Mutating a minibinder against a bacterial metal-dependent hydrolase

The target is a bacterial metal-dependent hydrolase: MTPTALMPPRDPFATPEAEPGGTGTTESAAADNPWPLTVATYNIHSAVGTDGRFDPERIAAVLDEIDADVIALQEVPLGGSRQANVLELLRQRTGFHAVAGPTMASAEGSYGNAVLSRYRPLASECIDLSFGSREPRGAVDADIDCHGHLLRVVATHLGLKPAERRDQIRRLLQAFDTDRAPVILLGDVNEWFVWGRTLRWLVSHFEAAPAPRTFPSRWPLFSLDRIWISPRNRLLQVDVHRTPLARLASDHLPLVAHIDG

The starting minibinder is: FIDELEPRVIGIVDVLIIQNPDDPNIFYLTARLIAEDKDGEKYKVLLEILRTDEEVEIYLFFYDEDGEPVAPAVELTPEELLEWLSR

Predicted structure:
């Protein structure tokens, strides 16, 4: 049986619906329940804010506001002879474990993706998503021990052109063919369309998730940043982190999700 | 949907064109239109066109007045779009 065509999401210009469904009548009301976990994705734009200033301390302050357990980062300076190591600064300020996911290396230094986690990663690897001669792209694929539960986190930053993203998504979906652990896919998927082909493929695999607008941070119009989890019922809520500091610190806003155990 | 109900554009609400900030050869167009089918039923329509130096993608979405989709997304070639707009 071939899958039927997915219906597109609701008109993004329609009046917003009432509160998102999927939360119970009481959020984690039991005091002895350590769930839900908070995960976030944040394209930090090399720590250059909408004011044009390089200020990684400001990124760290945004991470404090988010107060997430796991944070996927994109456009991260990873250090080198002529480049600041923004990931190391963020690691020090948060006290989190860091997994670097370099996609580009030059004489100046390394650049790419990263994951910061309150919980220790048990294993990690980088998935090469480079396409032809275009800017190298990749994903960080990390197994994280969260409250005694294994959580696979795949953090990525996809390419700018549709054929490139289609190839990248096919390669990522092949990596999800195993039944090990719940899988979170998050990052800057660079899809500007409401229902582009790559989104249809991802929703077919992960089911629909809320897609608040994250870009540009001053006047959000596009949902370039996304969070999915399989199984879908673990996804309780997705919110955009929109504060005066977040609007200034990067040209993207952070996207935050709450994940059930 | 297009072949069966023959919706045609009867109005334009707005059009937004954006050049990708990281690649000047990538353009996005989003248009909100109003269409009416052969039975007089009206739809809100979202038209999305991406143009790069290598490809063009065109999508149409049809919604009722409450913003709920009434059909799967329609993917068109440029020639099919021009024909549809000409009806």
């Amino acid at each position: 049986m071939t899958p039927t065509a997915l219906m597109p999401p609701r008109d993004p210009f329609a009046t917003p619906e009432a509160e998102p469904g999927g939360t119970g009548t009481t959020e984690s009301a039991a005091a002895d329940n350590p769930w839900p976990l908070t995960v976030a994705t944040y394209n930090i734009h090399s720590a250059v804010g909408t004011d044009g200033r390089f200020d990684p301390e400001r990124i760290a302050a945004v991470l404090d506001e988010i107060d997430a357990d796991v944070i996927a980062l994109q456009e991260v300076p990873l250090g080198g002879s002529r480049q600041a190591n923004v990931l190391e600064l963020l690691r020090q300020r948060t006290g989190f474990h860091a997994v670097a996911g370099p996609t580009m290396a030059s004489a100046e230094g390394s650049y790419g993706n990263a994951v910061l986690s309150r919980y220790r990663p048990l294993a990690s690897e980088c998935i090469d998503l480079s396409f032809g001669s275009r800017e190298p792209r990749g994903a960080v694929d990390a197994d994280i021990d969260c409250h005694g539960h294994l959580l696979r986190v795949v953090a990525t930053h996809l390419g700018l052109k549709p054929a490139e993203r289609r190839d990248q998504i096919r390669r990522l979906l092949q990596a999800f063919d195993t039944d090990r652990a719940p899988v979170i896919l998050l990052g800057d998927v660079n899809e500007w369309f409401v229902w582009g082909r790559t989104l249809r493929w991802l929703v077919s695999h992960f089911e629909a998730a809320p897609a608040p607008r994250t870009f540009p941070s001053r006047w959000p119009l596009f949902s370039l940043d996304r969070i999915w989890i399989s199984p879908r019922n673990r996804l309780l809520q997705v919110d955009v982190h929109r504060t005066p500091l977040a609007r200034l610190a990067s040209d993207h806003l952070p996207l935050v999700a709450h994940i059930d155990g | 949907f297009i072949d069966e109900l023959e919706p045609r554009v009867i109005g334009i609400v707005d059009v937004l064109i954006i050049q990708n900030p990281d690649d000047p050869n990538i353009f996005y167009l989003t248009a909100r239109l109003i269409a009416e089918d052969k039975d007089g039923e009206k739809y809100k329509v979202l038209l999305e066109i991406l143009r790069t130096d290598e490809e063009v993608e065109i999508y149409l979405f049809f919604y009722d007045e409450d913003g709920e989709p009434v059909a799967p997304a329609v993917e068109l070639t440029p020639e099919e779009l021009l024909e549809w707009l000409s009806r």

All structures and effects described here come from computer predictions of the interface, not from measurements.

What does Leu50Met do? On the binder's third strand, Leu50 rests against the target's Pro162 and Phe193. The mutant ranks about level with the starting design, which remains the parent sequence. Methionine touches the same residues, suggesting that either hydrophobic side chain suits this spot.

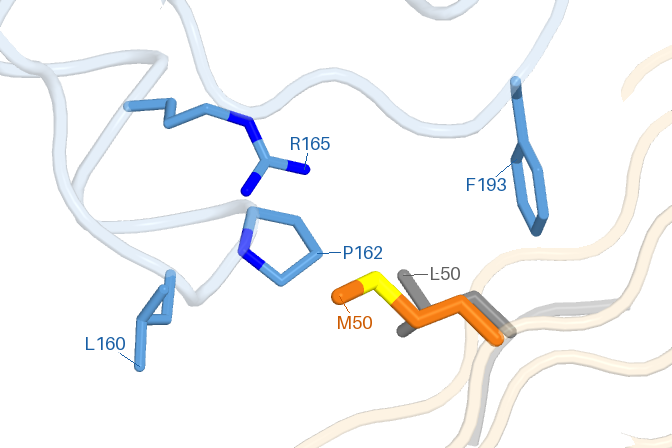
Leu50Met, with the old side chain in gray, the new one in orange, and target Leu160, Pro162, Arg165 and Phe193 in blue. Only one of the repeated predictions is pictured each time, with dashes for its possible hydrogen bonds; the text follows the consensus of the predictions, so the two can differ.

How does Ile49Arg/Glu55Lys/Glu68Pro fare? The binder's Ile49, on strand three, grazes target Phe193. In the binder's loops, Glu55 contacts target Pro162 and the Ala163 backbone and forms a salt bridge with Arg166, while Glu68 pairs with target Arg10. This mutant is a far poorer predicted binder, with no reliable placement on the target. Lysine may repel Arg166, or proline may distort its loop, but the three mutations cannot be separated.

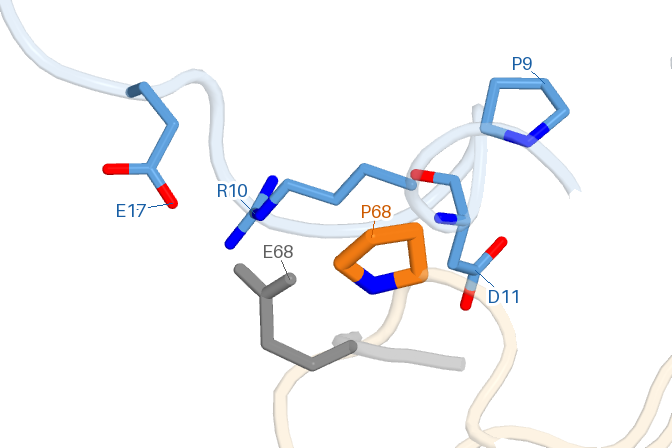
Glu68Pro, overlaid on the parent's pose, with target Pro9, Arg10, Asp11 and Glu17.

What about Asp23Leu/Ile49Val/Glu57Lys? The binder's loop residue Asp23 pairs with target Lys161, and its Ile49 brushes target Phe193. On strand four, Glu57 touches target Pro162 and forms a salt bridge with Arg166. The mutant comes out far behind in the prediction. There is no dependable pose to inspect, though a lysine near the positively charged Arg166 is again a plausible problem.

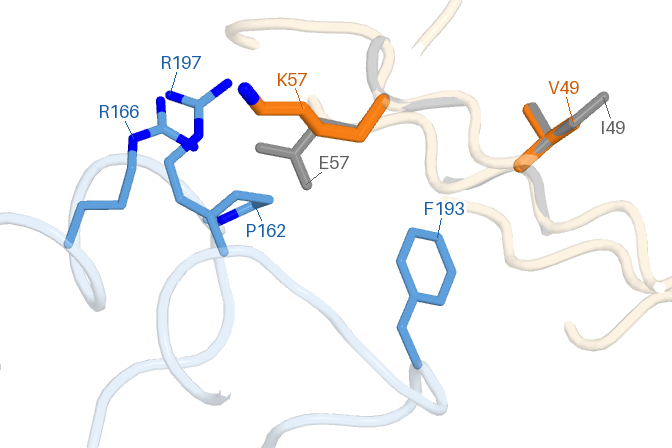
Glu57Lys and Ile49Val, overlaid on the parent's pose, with target Pro162, Arg166, Phe193 and Arg197.

What happens with Glu57Asp/Gly67Lys/Glu68Arg? The binder's Glu57 and Glu68 pair with target Arg166 and Arg10 respectively, and its loop residue Gly67 shares a backbone hydrogen bond with target Asp11. The modelled interaction is essentially unchanged, so the parent sequence stays. Aspartate keeps the salt bridge, Lys67 leans on Asp11 without the hydrogen bond, and Arg68 brings a like charge close to Arg10. The binder's Tyr63 gains a hydrogen bond to the backbone of target Pro9, which may offset those losses.

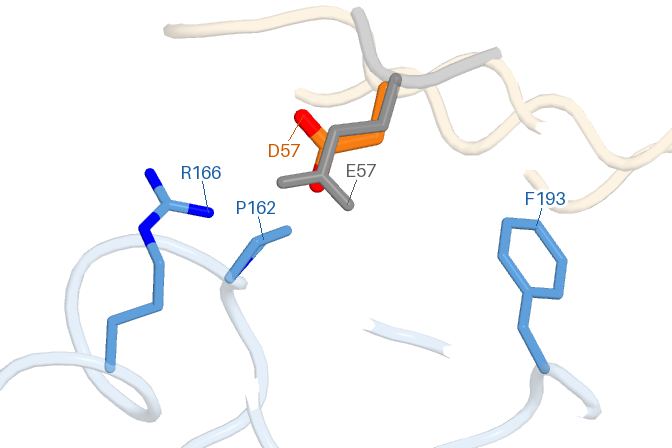
Glu57Asp with target Pro162, Arg166 and Phe193.

Where does Tyr28Phe/Glu57Val/Phe61Leu land? Tyr28, on the binder's second strand, lies against target Trp192 and Phe193 and hydrogen-bonds to the former. On strand four, Glu57 meets target Pro162 and Arg166, and Phe61 meets target Pro8 and Trp195. The modelled interface improves greatly, and this mutant becomes the parent sequence.

Phe28 gives up the hydrogen bond but adds target Phe222 to its aromatic neighbors. Val57 trades its salt bridge for contact with target Phe193, and Leu61 touches target Val194 in place of Trp195. Elsewhere, the binder's Ile18 reaches Trp192 and its Tyr63 bonds to the target's Pro9 backbone, while its Asp23 and Glu75 lose salt bridges to target Lys161 and Arg200. A closer nonpolar match to this hydrophobic patch probably explains the gain, although no single mutation can take the credit.

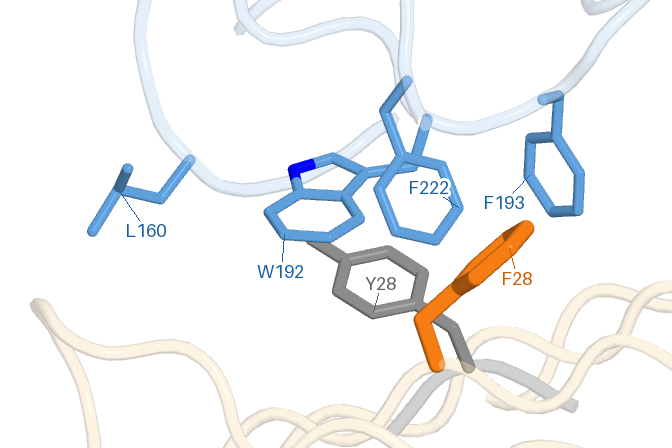
Tyr28Phe with target Leu160, Trp192, Phe193 and Phe222.

What comes of Lys44Phe/Glu54Gln/Gly67Trp? Lys44, on the binder's third strand, only skims target Asp11. In the loops, Glu54 pairs with target Arg134 and Lys161, and Gly67 bonds to the Asp11 backbone. The mutant ranks far lower, and its position on the target is uncertain. Losing the negative charge at 54 could matter, as could tryptophan's bulk at 67, though lysine was tolerated there.

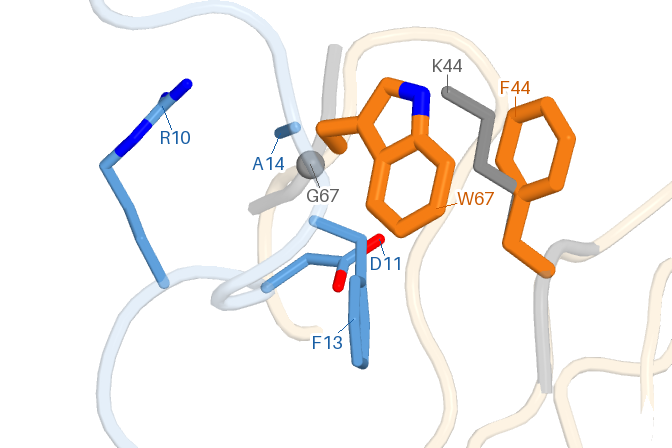
Gly67Trp and Lys44Phe, overlaid on the parent's pose, with target Arg10, Asp11, Phe13 and Ala14.

How does Arg32Ile/Tyr59Leu/Leu61Ile compare? Arg32, on the binder's second strand, lies against target Phe13. On strand four, Tyr59 covers target Phe193 and Gly196, and Leu61 touches target Pro8 and Val194. The modelled interaction gets weaker. None of the new residues holds a steady contact, and the binder's Leu46 loses touch with target Pro12. Shorter or differently branched side chains may fail to reach the surface, however hydrophobic they are.

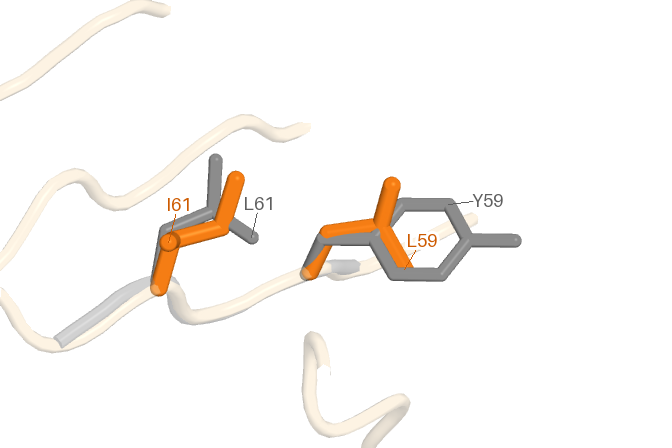
Tyr59Leu and Leu61Ile, with the parent overlaid on the mutant's pose and no target residues drawn.

What does Glu41Asn change? Glu41 sits on the binder's third strand and has no lasting contact with the target. The ranking hardly moves, and the parent sequence is kept. Asparagine makes no steady contact either, so the charge here probably matters little to the interface.

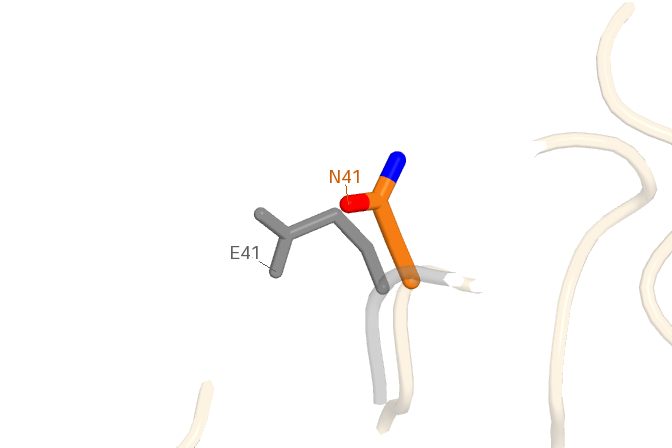
Glu41Asn, with no target residues drawn.

How about Asn20Leu/Ile26Lys/Pro69Phe? All three sit in binder loops: Asn20 lightly touches target Leu160 and Trp192, Ile26 rests on target Leu160 and Lys161, and Pro69 lies against target Met7 and Pro8. The result is a much poorer predicted binder. It adopts another pose, in which none of the new residues steadily engages the target. A lysine beside Lys161 or a reshaped loop at 69 might be responsible.

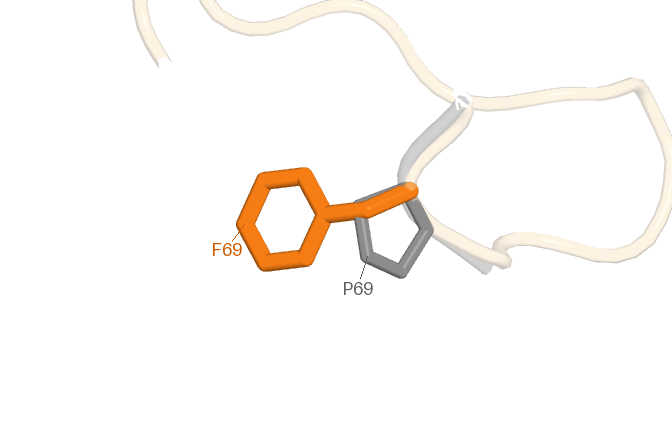
Pro69Phe, with the parent overlaid on the mutant's pose and no target residues drawn.

What is the effect of Glu48Asn? From the binder's third strand, Glu48 lies along target Phe193 and Val194 and hydrogen-bonds to the Val194 backbone. This mutant comes out behind in the prediction. The binder sits differently, and Asn48 has no stable partner. Glutamate's length and hydrogen-bonding carboxylate seem to suit this backbone site, which the shorter, neutral asparagine may not reach.

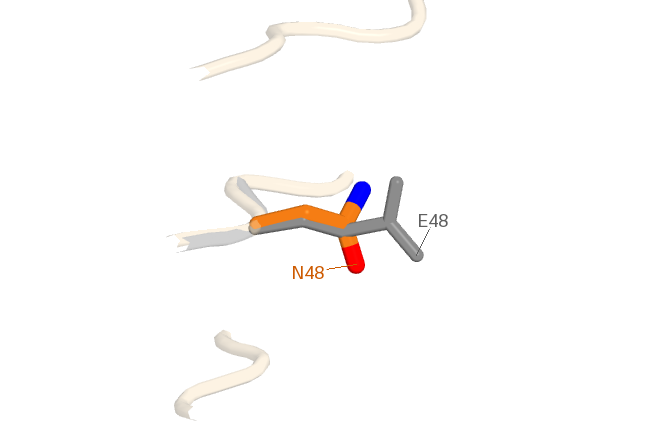
Glu48Asn, with the parent overlaid on the mutant's pose and no target residues drawn.

What follows from Glu48Tyr/Glu55Phe/Ala71Tyr? The binder's Glu48 and Glu55 bond to the target backbone at Val194 and Ala163 respectively, and its loop residue Ala71 grazes target Met7 and Pro8. The modelled interface deteriorates sharply. In the altered pose, Phe55 just brushes target Pro162 and neither tyrosine finds a steady contact. Large rings probably substitute poorly for the glutamates' hydrogen bonds, though each mutation's share is unknown.

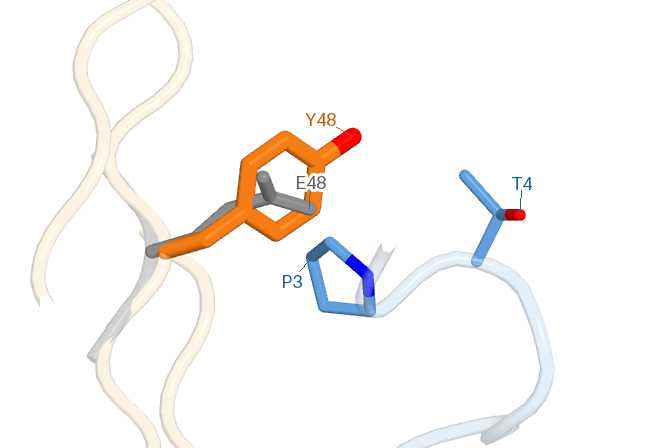
Glu48Tyr, with the parent overlaid on the mutant's pose, beside target Pro3 and Thr4.

Where does Phe28Val/Tyr63Gln/Gly67Trp rank? The binder's Phe28 nestles among target Trp192, Phe193 and Phe222. Its Tyr63, on strand four, contacts target Pro9, Arg10 and Asp11, and its Gly67 bonds to the Asp11 backbone. The mutant ranks much lower and cannot be placed with confidence. Removing aromatic rings from separate parts of the interface may cost packing, and tryptophan at 67 is again a suspect.

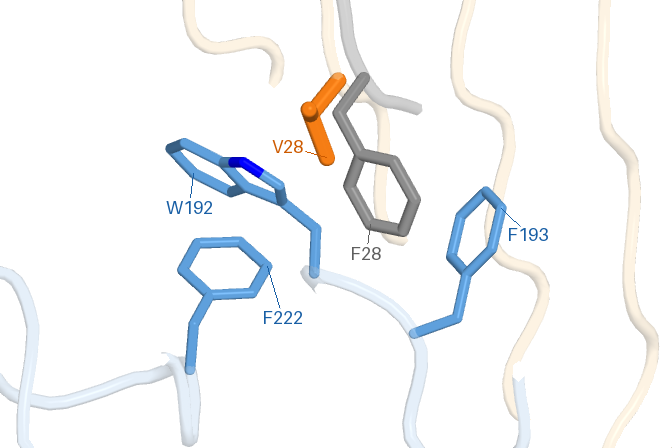
Phe28Val with target Trp192, Phe193 and Phe222.

What does Phe28Arg do to the binder's contact with target Trp192, Phe193 and Phe222? The modelled interaction weakens. The pose changes, leaving Arg28 with only a glancing touch on Phe193. Since this mutation comes alone, it suggests that the aromatic cluster prefers a nonpolar ring to a flexible, charged side chain.

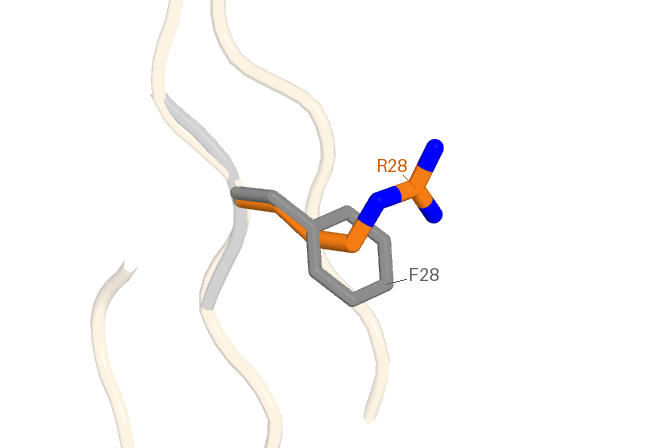
Phe28Arg, with the parent overlaid on the mutant's pose and no target residues drawn.

How does Leu50Met fare in the current parent sequence, where Leu50 still touches target Pro162 and Phe193? The mutant is a better predicted binder and is carried forward. Met50 keeps those contacts and also reaches target Trp192, although the binder's Glu54 loses its salt bridge to target Lys161. The same mutation made little difference in the starting design, so the three mutations adopted since may let the flexible methionine settle closer to the aromatic cluster.

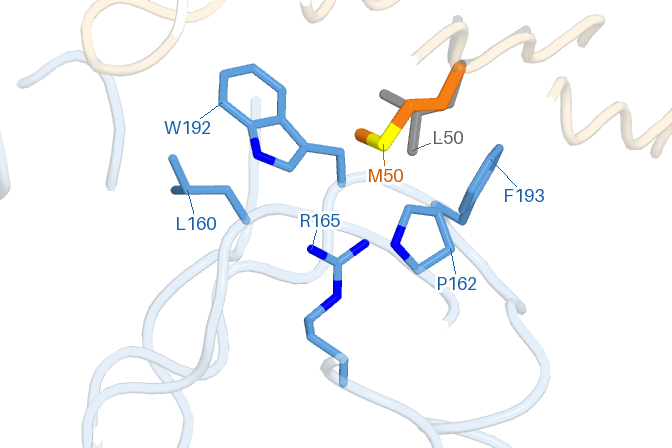
Leu50Met with target Leu160, Pro162, Arg165, Trp192 and Phe193.

The best design, Tyr28Phe/Leu50Met/Glu57Val/Phe61Leu, ranks far above the start and has a confidently predicted interface: FIDELEPRVIGIVDVLIIQNPDDPNIFFLTARLIAEDKDGEKYKVLLEIMRTDEEVVIYLLFYDEDGEPVAPAVELTPEELLEWLSR

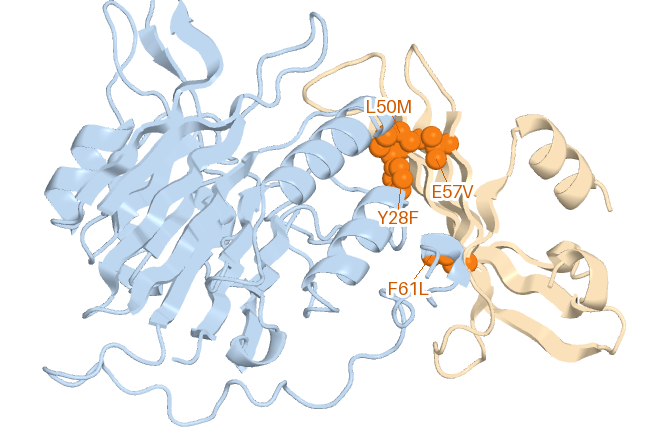
The final complex, with the target in pale blue, the binder in pale orange and the side chains that differ from the start as orange spheres.

The predictions favor a binder whose strands cover the target's Pro162, Trp192, Phe193, Val194 and Phe222 with mostly nonpolar side chains. On the binder, that means phenylalanine at 28, methionine at 50, valine at 57 and leucine at 61, supported by Ile18, Leu46 and Tyr59. Within this patch they favor keeping the binder's Glu48, which hydrogen-bonds to the target backbone.

Around the edge, the binder's acidic Asp53, Glu54, Glu55 and Glu75 meet the target's Lys161, Arg134, Arg166 and Arg197, while its Tyr63, Gly67 and Pro69 hold the target segment from Met7 to Asp11. Some salt bridges appear dispensable, including those from binder positions 23, 57 and 68. Single mutations argue against arginine at 28 and asparagine at 48. More tentatively, the combined mutants argue against lysines facing the target's Lys161 or Arg166, shorter side chains at binder positions 32 and 59, and bulky rings at 48, 55 or 67.